# Reading a Minibinder Interface on a DUF433 Domain Protein, Residue by Residue

The target is a DUF433 domain-containing protein from a Verrucomicrobiota bacterium; the stretch used here may be only one domain of it. DUF marks a domain family whose function was unknown when it was named.

Target sequence: MLDWSQCRVVERGRGRTKPMWRFKGTQVSATLLFENLEDGATINDFLEWYPGVTREQVLAVLEFAERSLVDGAW

Starting binder, 78 residues: SKTPLEQFEEIVPSVKQFAIDAQAGKEVDIEKVLKKFELDEEVREMGRQLLHQIKIAKNDFALKQAERYYRHIKEELQ

A model of the two together, with the target as the first chain:
Amino acid sequence: MLDWSQCRVVERGRGRTKPMWRFKGTQVSATLLFENLEDGATINDFLEWYPGVTREQVLAVLEFAERSLVDGAW
Amino acid sequence: SKTPLEQFEEIVPSVKQFAIDAQAGKEVDIEKVLKKFELDEEVREMGRQLLHQIKIAKNDFALKQAERYYRHIKEELQ
């Protein structure tokens, strides 16, 4: 299981029934990024919709997930 | 006092009317909607983000993504 506590740009939200990791300083779940991209949105679309989230934060989340696939030890 | 979820549910009818007005081409004002409610800052920011996304939506695809955020808010506040 990927340990999101190791991702420097997210923080744990208040969700009781499942872990809800959100971009630090925002009320925007990191899961929302993946769902938007899966539906065909661009990163630029996402940033426009959620201006409190920075491109650096989005890229860091994507890089974190990518590294877990390459390293295999996350 | 009201829970964050109860606070959010109270603004939902206004969010729906805001969406109707925005889609009809009417001028809409996010802060005018939000100031009518007593909200914790967390809930107020969630509402602001949702209304922003609705206001700038250019098509049905963008509105679908606003609906995703709406569902995320409800899950987060439960």

The site has three kinds of surface. One is a loop rich in glycine and positive charge, from Gly13 to Lys18, with Arg22 on a strand nearby. Another is a helical stretch carrying Leu32 and the acidic residues Glu35 and Asp39. The third is a patch formed by Trp49, at the end of a helix, and the loop residues Tyr50 and Pro51. Gln27, also in a loop, lies within reach of several binder side chains.

The starting binder meets this site with its helices 3 and 4. Each round below made one or two replacements in the template, meaning the best design so far. Both the structures and the verdicts on binding were computed by prediction; nothing here was measured in a laboratory.

## The tail and middle of helix 4

The first round made the replacement Q78S, and the prediction was essentially unchanged, so the template stayed as it was. Residue 78 is the binder's last, in the loop after helix 4. Gln78 had only grazed the target's Arg16, while Ser78 formed a hydrogen bond to Arg16 through its backbone. Elsewhere, binder Glu42 lost its salt bridge with target Arg14. The small gain and the small loss may simply have offset each other.

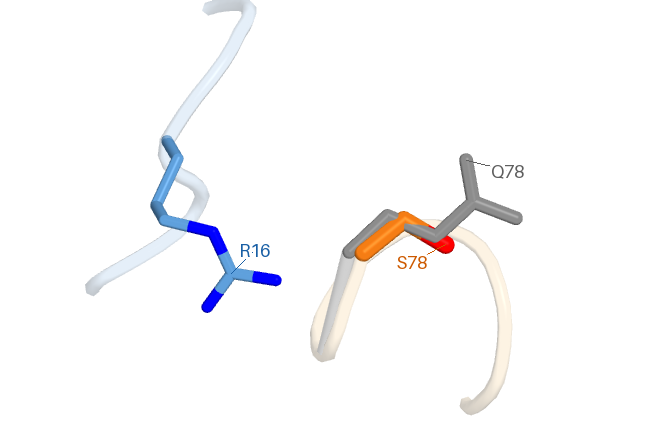
Close-up of Q78S beside the target's Arg16, with the old side chain in gray, the new one in orange and the target in blue. These views use one predicted model apiece and draw its polar contacts as dashes; the text counts only contacts that most of the models share.

Next came Y69T, a large predicted loss, and the template was kept. Tyr69 sits in the middle of helix 4, where its side chain hydrogen-bonded to the backbone of target Gln27 and its ring lay against target Leu32 and Tyr50. Thr69 could not be placed with any confidence. Threonine keeps a hydroxyl but has no ring, so it probably could not cover the same surface.

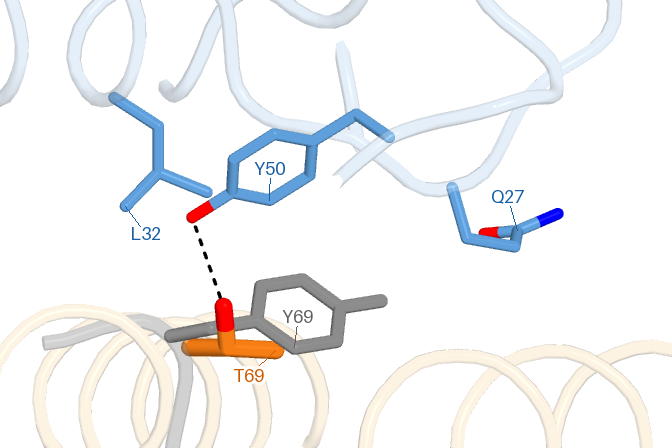
Close-up of Y69T with the target's Gln27, Leu32 and Tyr50.

Y69W, tried at the same position, was also far inferior by the score, and the template did not change. Tyr69's contacts with Gln27, Leu32 and Tyr50 were again at stake, and the model gave Trp69 no reliable position either. Tryptophan is aromatic but larger than tyrosine and has no hydroxyl, which suggests that a ring alone is not enough here.

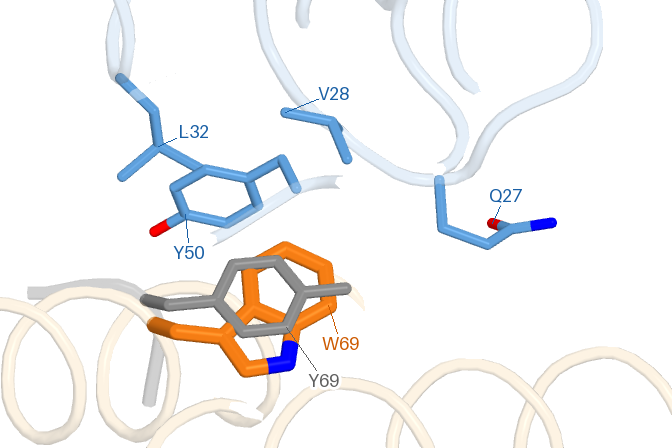
Close-up of Y69W with the target's Gln27, Val28, Leu32 and Tyr50.

## The Trp49 patch and the glycine-rich loop

I56K and F61E were made together, and the pair brought a large predicted loss; the template stood. Ile56, on helix 3, had rested against target Glu48 and Trp49. Phe61, on helix 4, had covered target Asp39, Ala41 and Trp49. Afterward Lys56 only brushed Trp49, and Glu61 held no lasting contact. Binder His52 also lost its hold on Glu48 and Trp49, although Gln53 and Gln65 picked up new hydrogen bonds. Putting charge where two greasy side chains had met an aromatic residue is a likely cause, but the round cannot divide the blame.

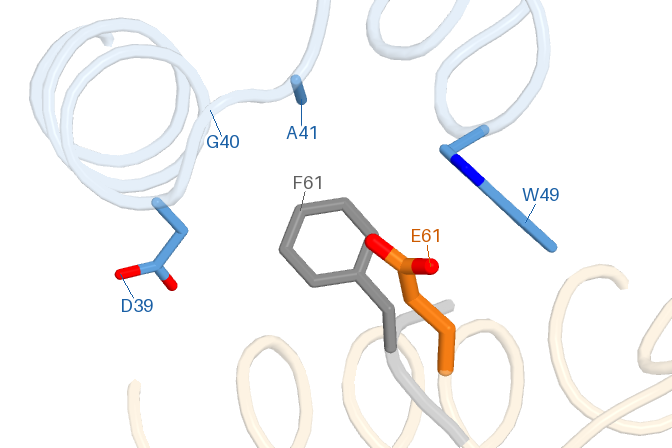
Close-up of F61E with the target's Asp39, Gly40, Ala41 and Trp49.

E76Q left the prediction about level, so the template carried on unaltered. Glu76, near the end of helix 4, had touched target Gly13 and hydrogen-bonded to the backbone of Arg14. Gln76 instead lay against target Met20, hydrogen-bonded to Arg22, and paired backbone to backbone with Lys18. Farther off, binder Lys2, Pro4 and Asp40 gained contacts with target Arg16, while Glu42 lost its salt bridges with Arg14 and Arg22, and His72 left Thr31. One set of contacts seems to have been traded for another of similar worth.

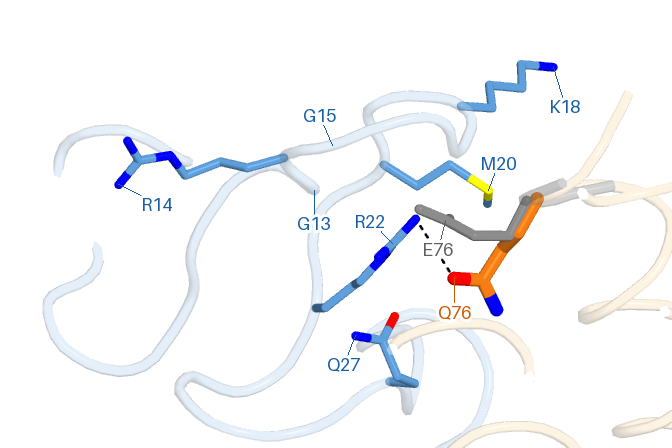
Close-up of E76Q with the target's Gly13, Arg14, Gly15, Lys18, Met20, Arg22 and Gln27.

## Helices 3 and 4 over Trp49

The next round joined Q53D with I56Y, and the result was far inferior by the score; the template was retained. Both positions are on helix 3. Gln53 had lain against target Trp49 and Tyr50, with a hydrogen bond to Tyr50, and Ile56 had touched Glu48 and Trp49. Neither Asp53 nor Tyr56 could be positioned confidently. The contacts show what was lost, but not which replacement was responsible.

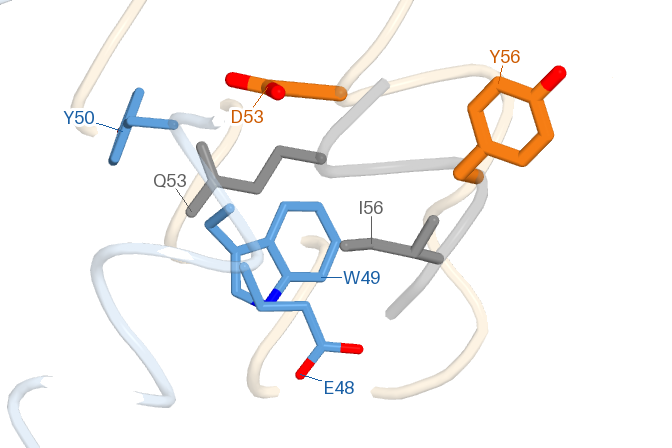
Close-up of Q53D and I56Y with the target's Glu48, Trp49 and Tyr50.

H52K alone gave another large predicted loss, leaving the template in place. His52, on helix 3, had hydrogen-bonded to the backbone of target Glu48 and sat against Trp49 and Pro51. Lys52 merely skimmed Pro51. A new salt bridge from binder Lys64 to target Asp39, and a hydrogen bond from Gln65 to Asn36, did not make up for this. Lysine lacks histidine's flat aromatic ring, which may be what suited Trp49.

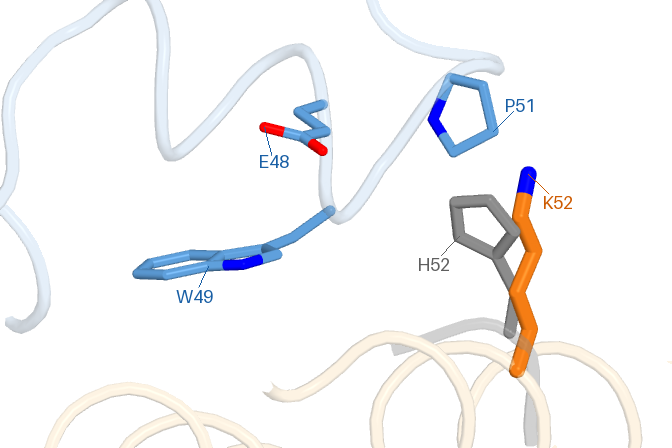
Close-up of H52K with the target's Glu48, Trp49 and Pro51.

A62F was paired with E75R, and the prediction fell far below the template, which was kept. Ala62, on helix 4, had touched target Trp49, and Phe62 still did. Glu75, farther along the helix, had grazed target Lys18, whereas Arg75 lay against Met20. Around them, Gln65 lost its hydrogen bond to Asp39 and His72 lost its bond to Glu35, while Gln53 and Lys64 gained polar contacts. The much bulkier Phe62 may have disturbed its neighbors, but E75R could also have contributed.

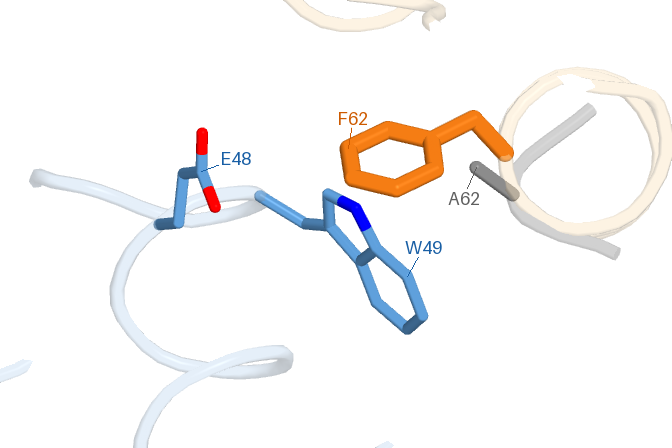
Close-up of A62F with the target's Glu48 and Trp49.

F61W was a predicted gain and became the new template. Phe61 had lain against target Asp39, Ala41 and Trp49. Trp61 kept to Ala41 and Trp49, reached Gly40, and formed a hydrogen bond to Asp39. Binder Gln53 also gained a hydrogen bond to the backbone of Trp49, while Ala62 drew back from Trp49 and His72 from Thr31. Tryptophan keeps an aromatic surface and adds a polar group, a plausible reason for the improvement.

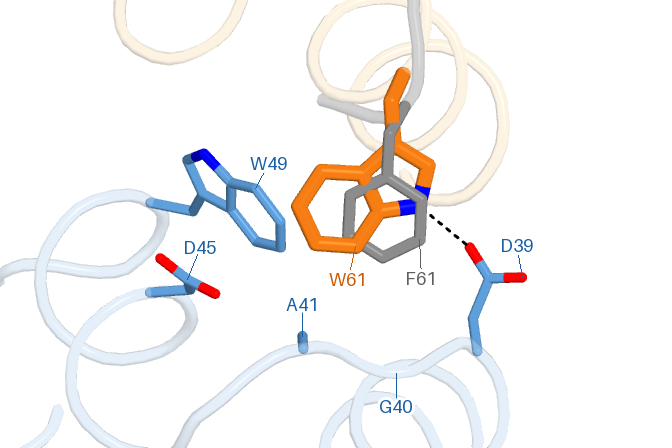
Close-up of F61W with the target's Asp39, Gly40, Ala41, Asp45 and Trp49.

## From helix 1 to the Gln27 and Arg14 contacts

P4G, in helix 1, made no real difference to the prediction, and the Trp61 template remained. Neither Pro4 nor Gly4 had a lasting contact with the target. The one change noted was elsewhere, where binder Trp61 now also touched target Asp45. A residue this detached from the site probably has little direct say in binding.

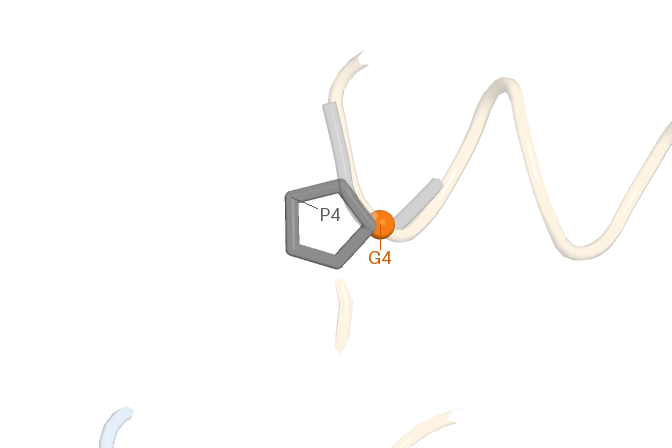
Close-up of P4G, with no target residue close enough to be drawn.

E45H was inferior by the score, a plain loss rather than a large one, and was not carried forward. Glu45, on helix 3, had rested against target Gln27; His45 only grazed it. A new salt bridge between binder Glu76 and target Arg22 was not enough to compensate. The thinner contact with Gln27 is the likeliest explanation.

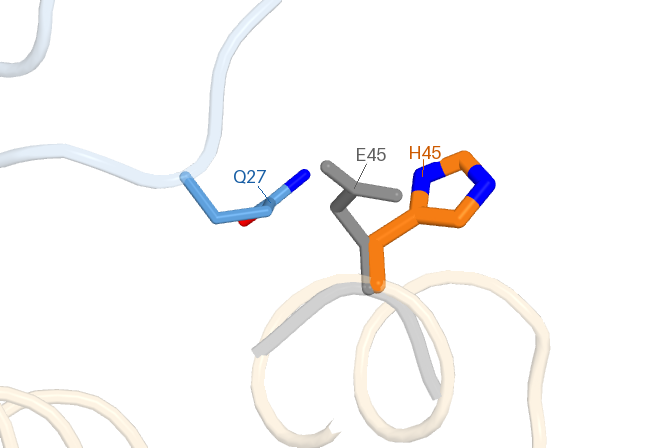
Close-up of E45H with the target's Gln27.

A62H, this time a single replacement, produced a large predicted loss, and the template was unchanged. In that template Ala62 only skimmed target Trp49. His62 lay fully against it, but the neighboring Trp61 lost its own contact with Trp49. The larger side chain may have taken space that Trp61 had been using.

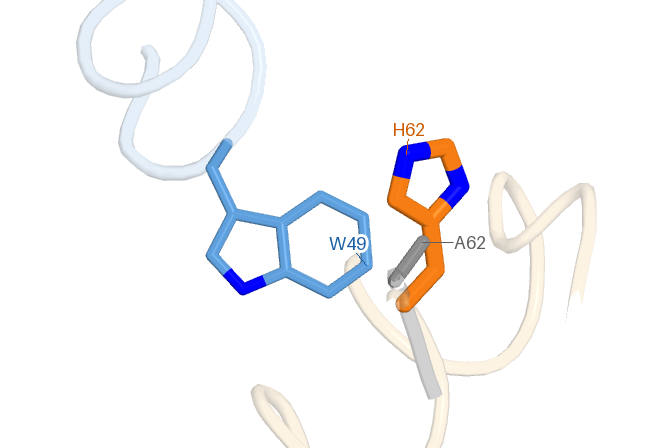
Close-up of A62H with the target's Trp49.

D40E and Q53I, made together, were superior by the score and became the new template. Asp40, in the loop before helix 3, had held no lasting contact; Glu40 formed a salt bridge with target Arg14. Gln53 had touched target Trp49 and Tyr50 and hydrogen-bonded to both, whereas Ile53 kept the touch without the hydrogen bonds. Binder Gln65 switched its hydrogen bond from Asp39 to Asn36. Glutamate's longer side chain may have helped it reach Arg14, but the gain cannot be assigned to either replacement.

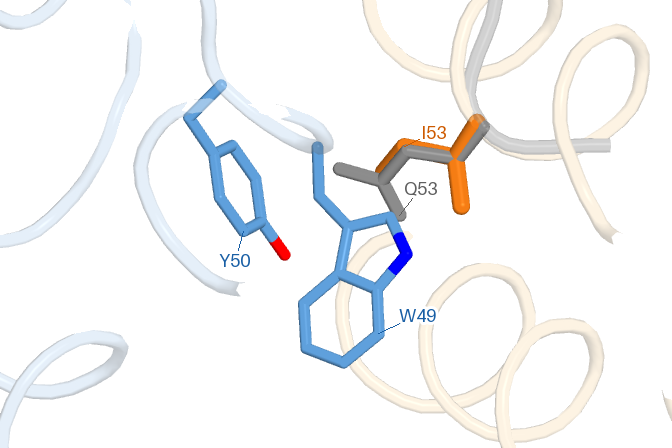
Close-up of Q53I with the target's Trp49 and Tyr50.

## Helices 3 and 4 between Gln27 and Pro51

Q49F was a plain predicted loss, so the template held. Gln49, on helix 3, had hydrogen-bonded to the backbone of target Trp49 and lain against Tyr50. Phe49 gave up that bond but spread over Val28, Tyr50 and Pro51, and binder Glu76 moved off Met20. On paper the new residue touched more of the target, so these contacts do not explain the result.

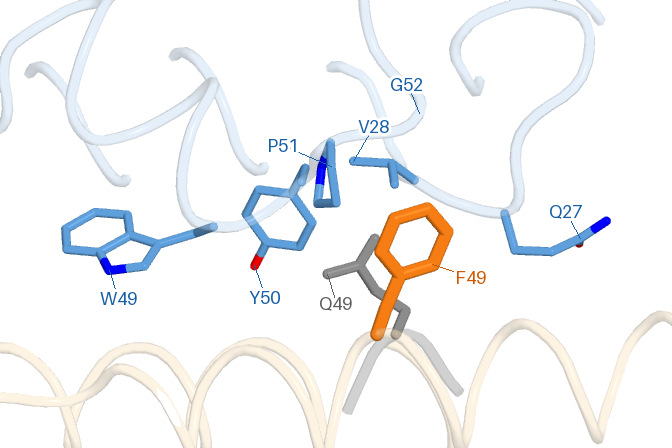
Close-up of Q49F with the target's Gln27, Val28, Trp49, Tyr50, Pro51 and Gly52.

Y69I returned to the middle of helix 4 and was far inferior by the score; the template was kept. Tyr69 still bonded to the backbone of target Gln27 and lay against Leu32 and Tyr50, but Ile69 had no dependable placement. Isoleucine is greasy but offers neither ring nor hydroxyl, consistent with a need for both.

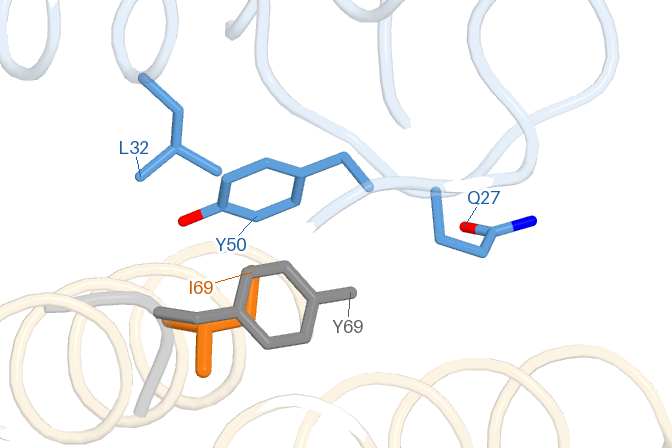
Close-up of Y69I with the target's Gln27, Leu32 and Tyr50.

Q49N was a predicted gain and was carried forward. Asn49 gave up Gln49's hydrogen bond to the Trp49 backbone and its contact with Tyr50, and only brushed target Gln27 and Val28. Around it, binder Arg68 gained a hydrogen bond to Asn36, Arg71 a salt bridge with Glu35, and Gln65 moved its hydrogen bond from Asn36 back to Asp39. Glu76 lost Met20. The benefit may therefore lie in those neighbors rather than in Asn49 itself.

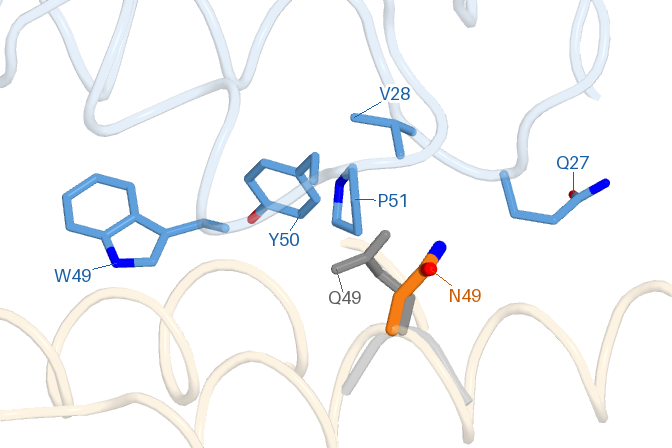
Close-up of Q49N with the target's Gln27, Val28, Trp49, Tyr50 and Pro51.

## The finished interface

The best design overall was this last one, which combines F61W, D40E, Q53I and Q49N. It is predicted to be far superior to the starting binder, with a confidently modelled interface.

Final binder: SKTPLEQFEEIVPSVKQFAIDAQAGKEVDIEKVLKKFELEEEVREMGRNLLHIIKIAKNDWALKQAERYYRHIKEELQ

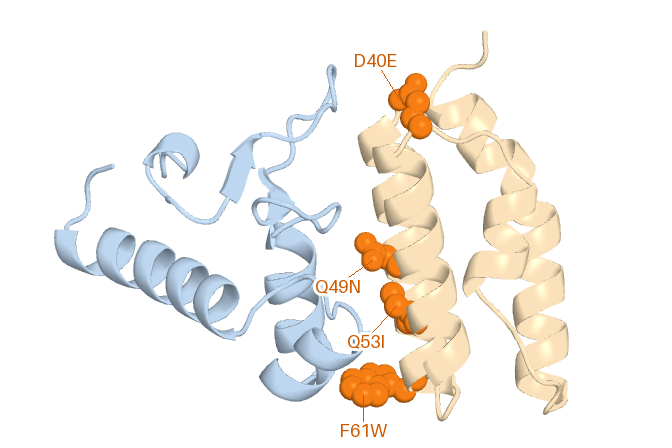
The whole final complex, with the target in pale blue, the binder in pale orange and the side chains that differ from the start as orange spheres.

## What this target wants from a binder

The predictions favor a binder that covers target Trp49 and Tyr50 with well-fitted, mostly uncharged side chains and surrounds them with matched charges. Position 69 is the clearest case: tyrosine was favored over threonine, tryptophan and isoleucine. At 61 an aromatic residue is favored, with tryptophan ahead of phenylalanine. Histidine is preferred to lysine at 52.

Position 62 seems to want something small: histidine there was costly by itself, and phenylalanine was costly alongside E75R. Ile56 is probably best left alone, though both of its replacements were tested with a partner. Isoleucine at 53 and glutamate at 40 are supported only as a pair.

At 49, asparagine was favored over glutamine, and glutamine over phenylalanine, so more contact is not always better. Near target Gln27, glutamate at 45 was preferred to histidine.

Acidic binder residues, such as Glu40 and Glu42, suit target Arg14 and Arg22, while Lys64, Arg68 and Arg71 suit Glu35 and Asp39, although those three basic residues were never varied. Positions 4, 76 and 78 tolerated the single changes tried. The main things to avoid are disturbing Tyr69, adding bulk at 62, and replacing the side chains around Trp49 with charged ones.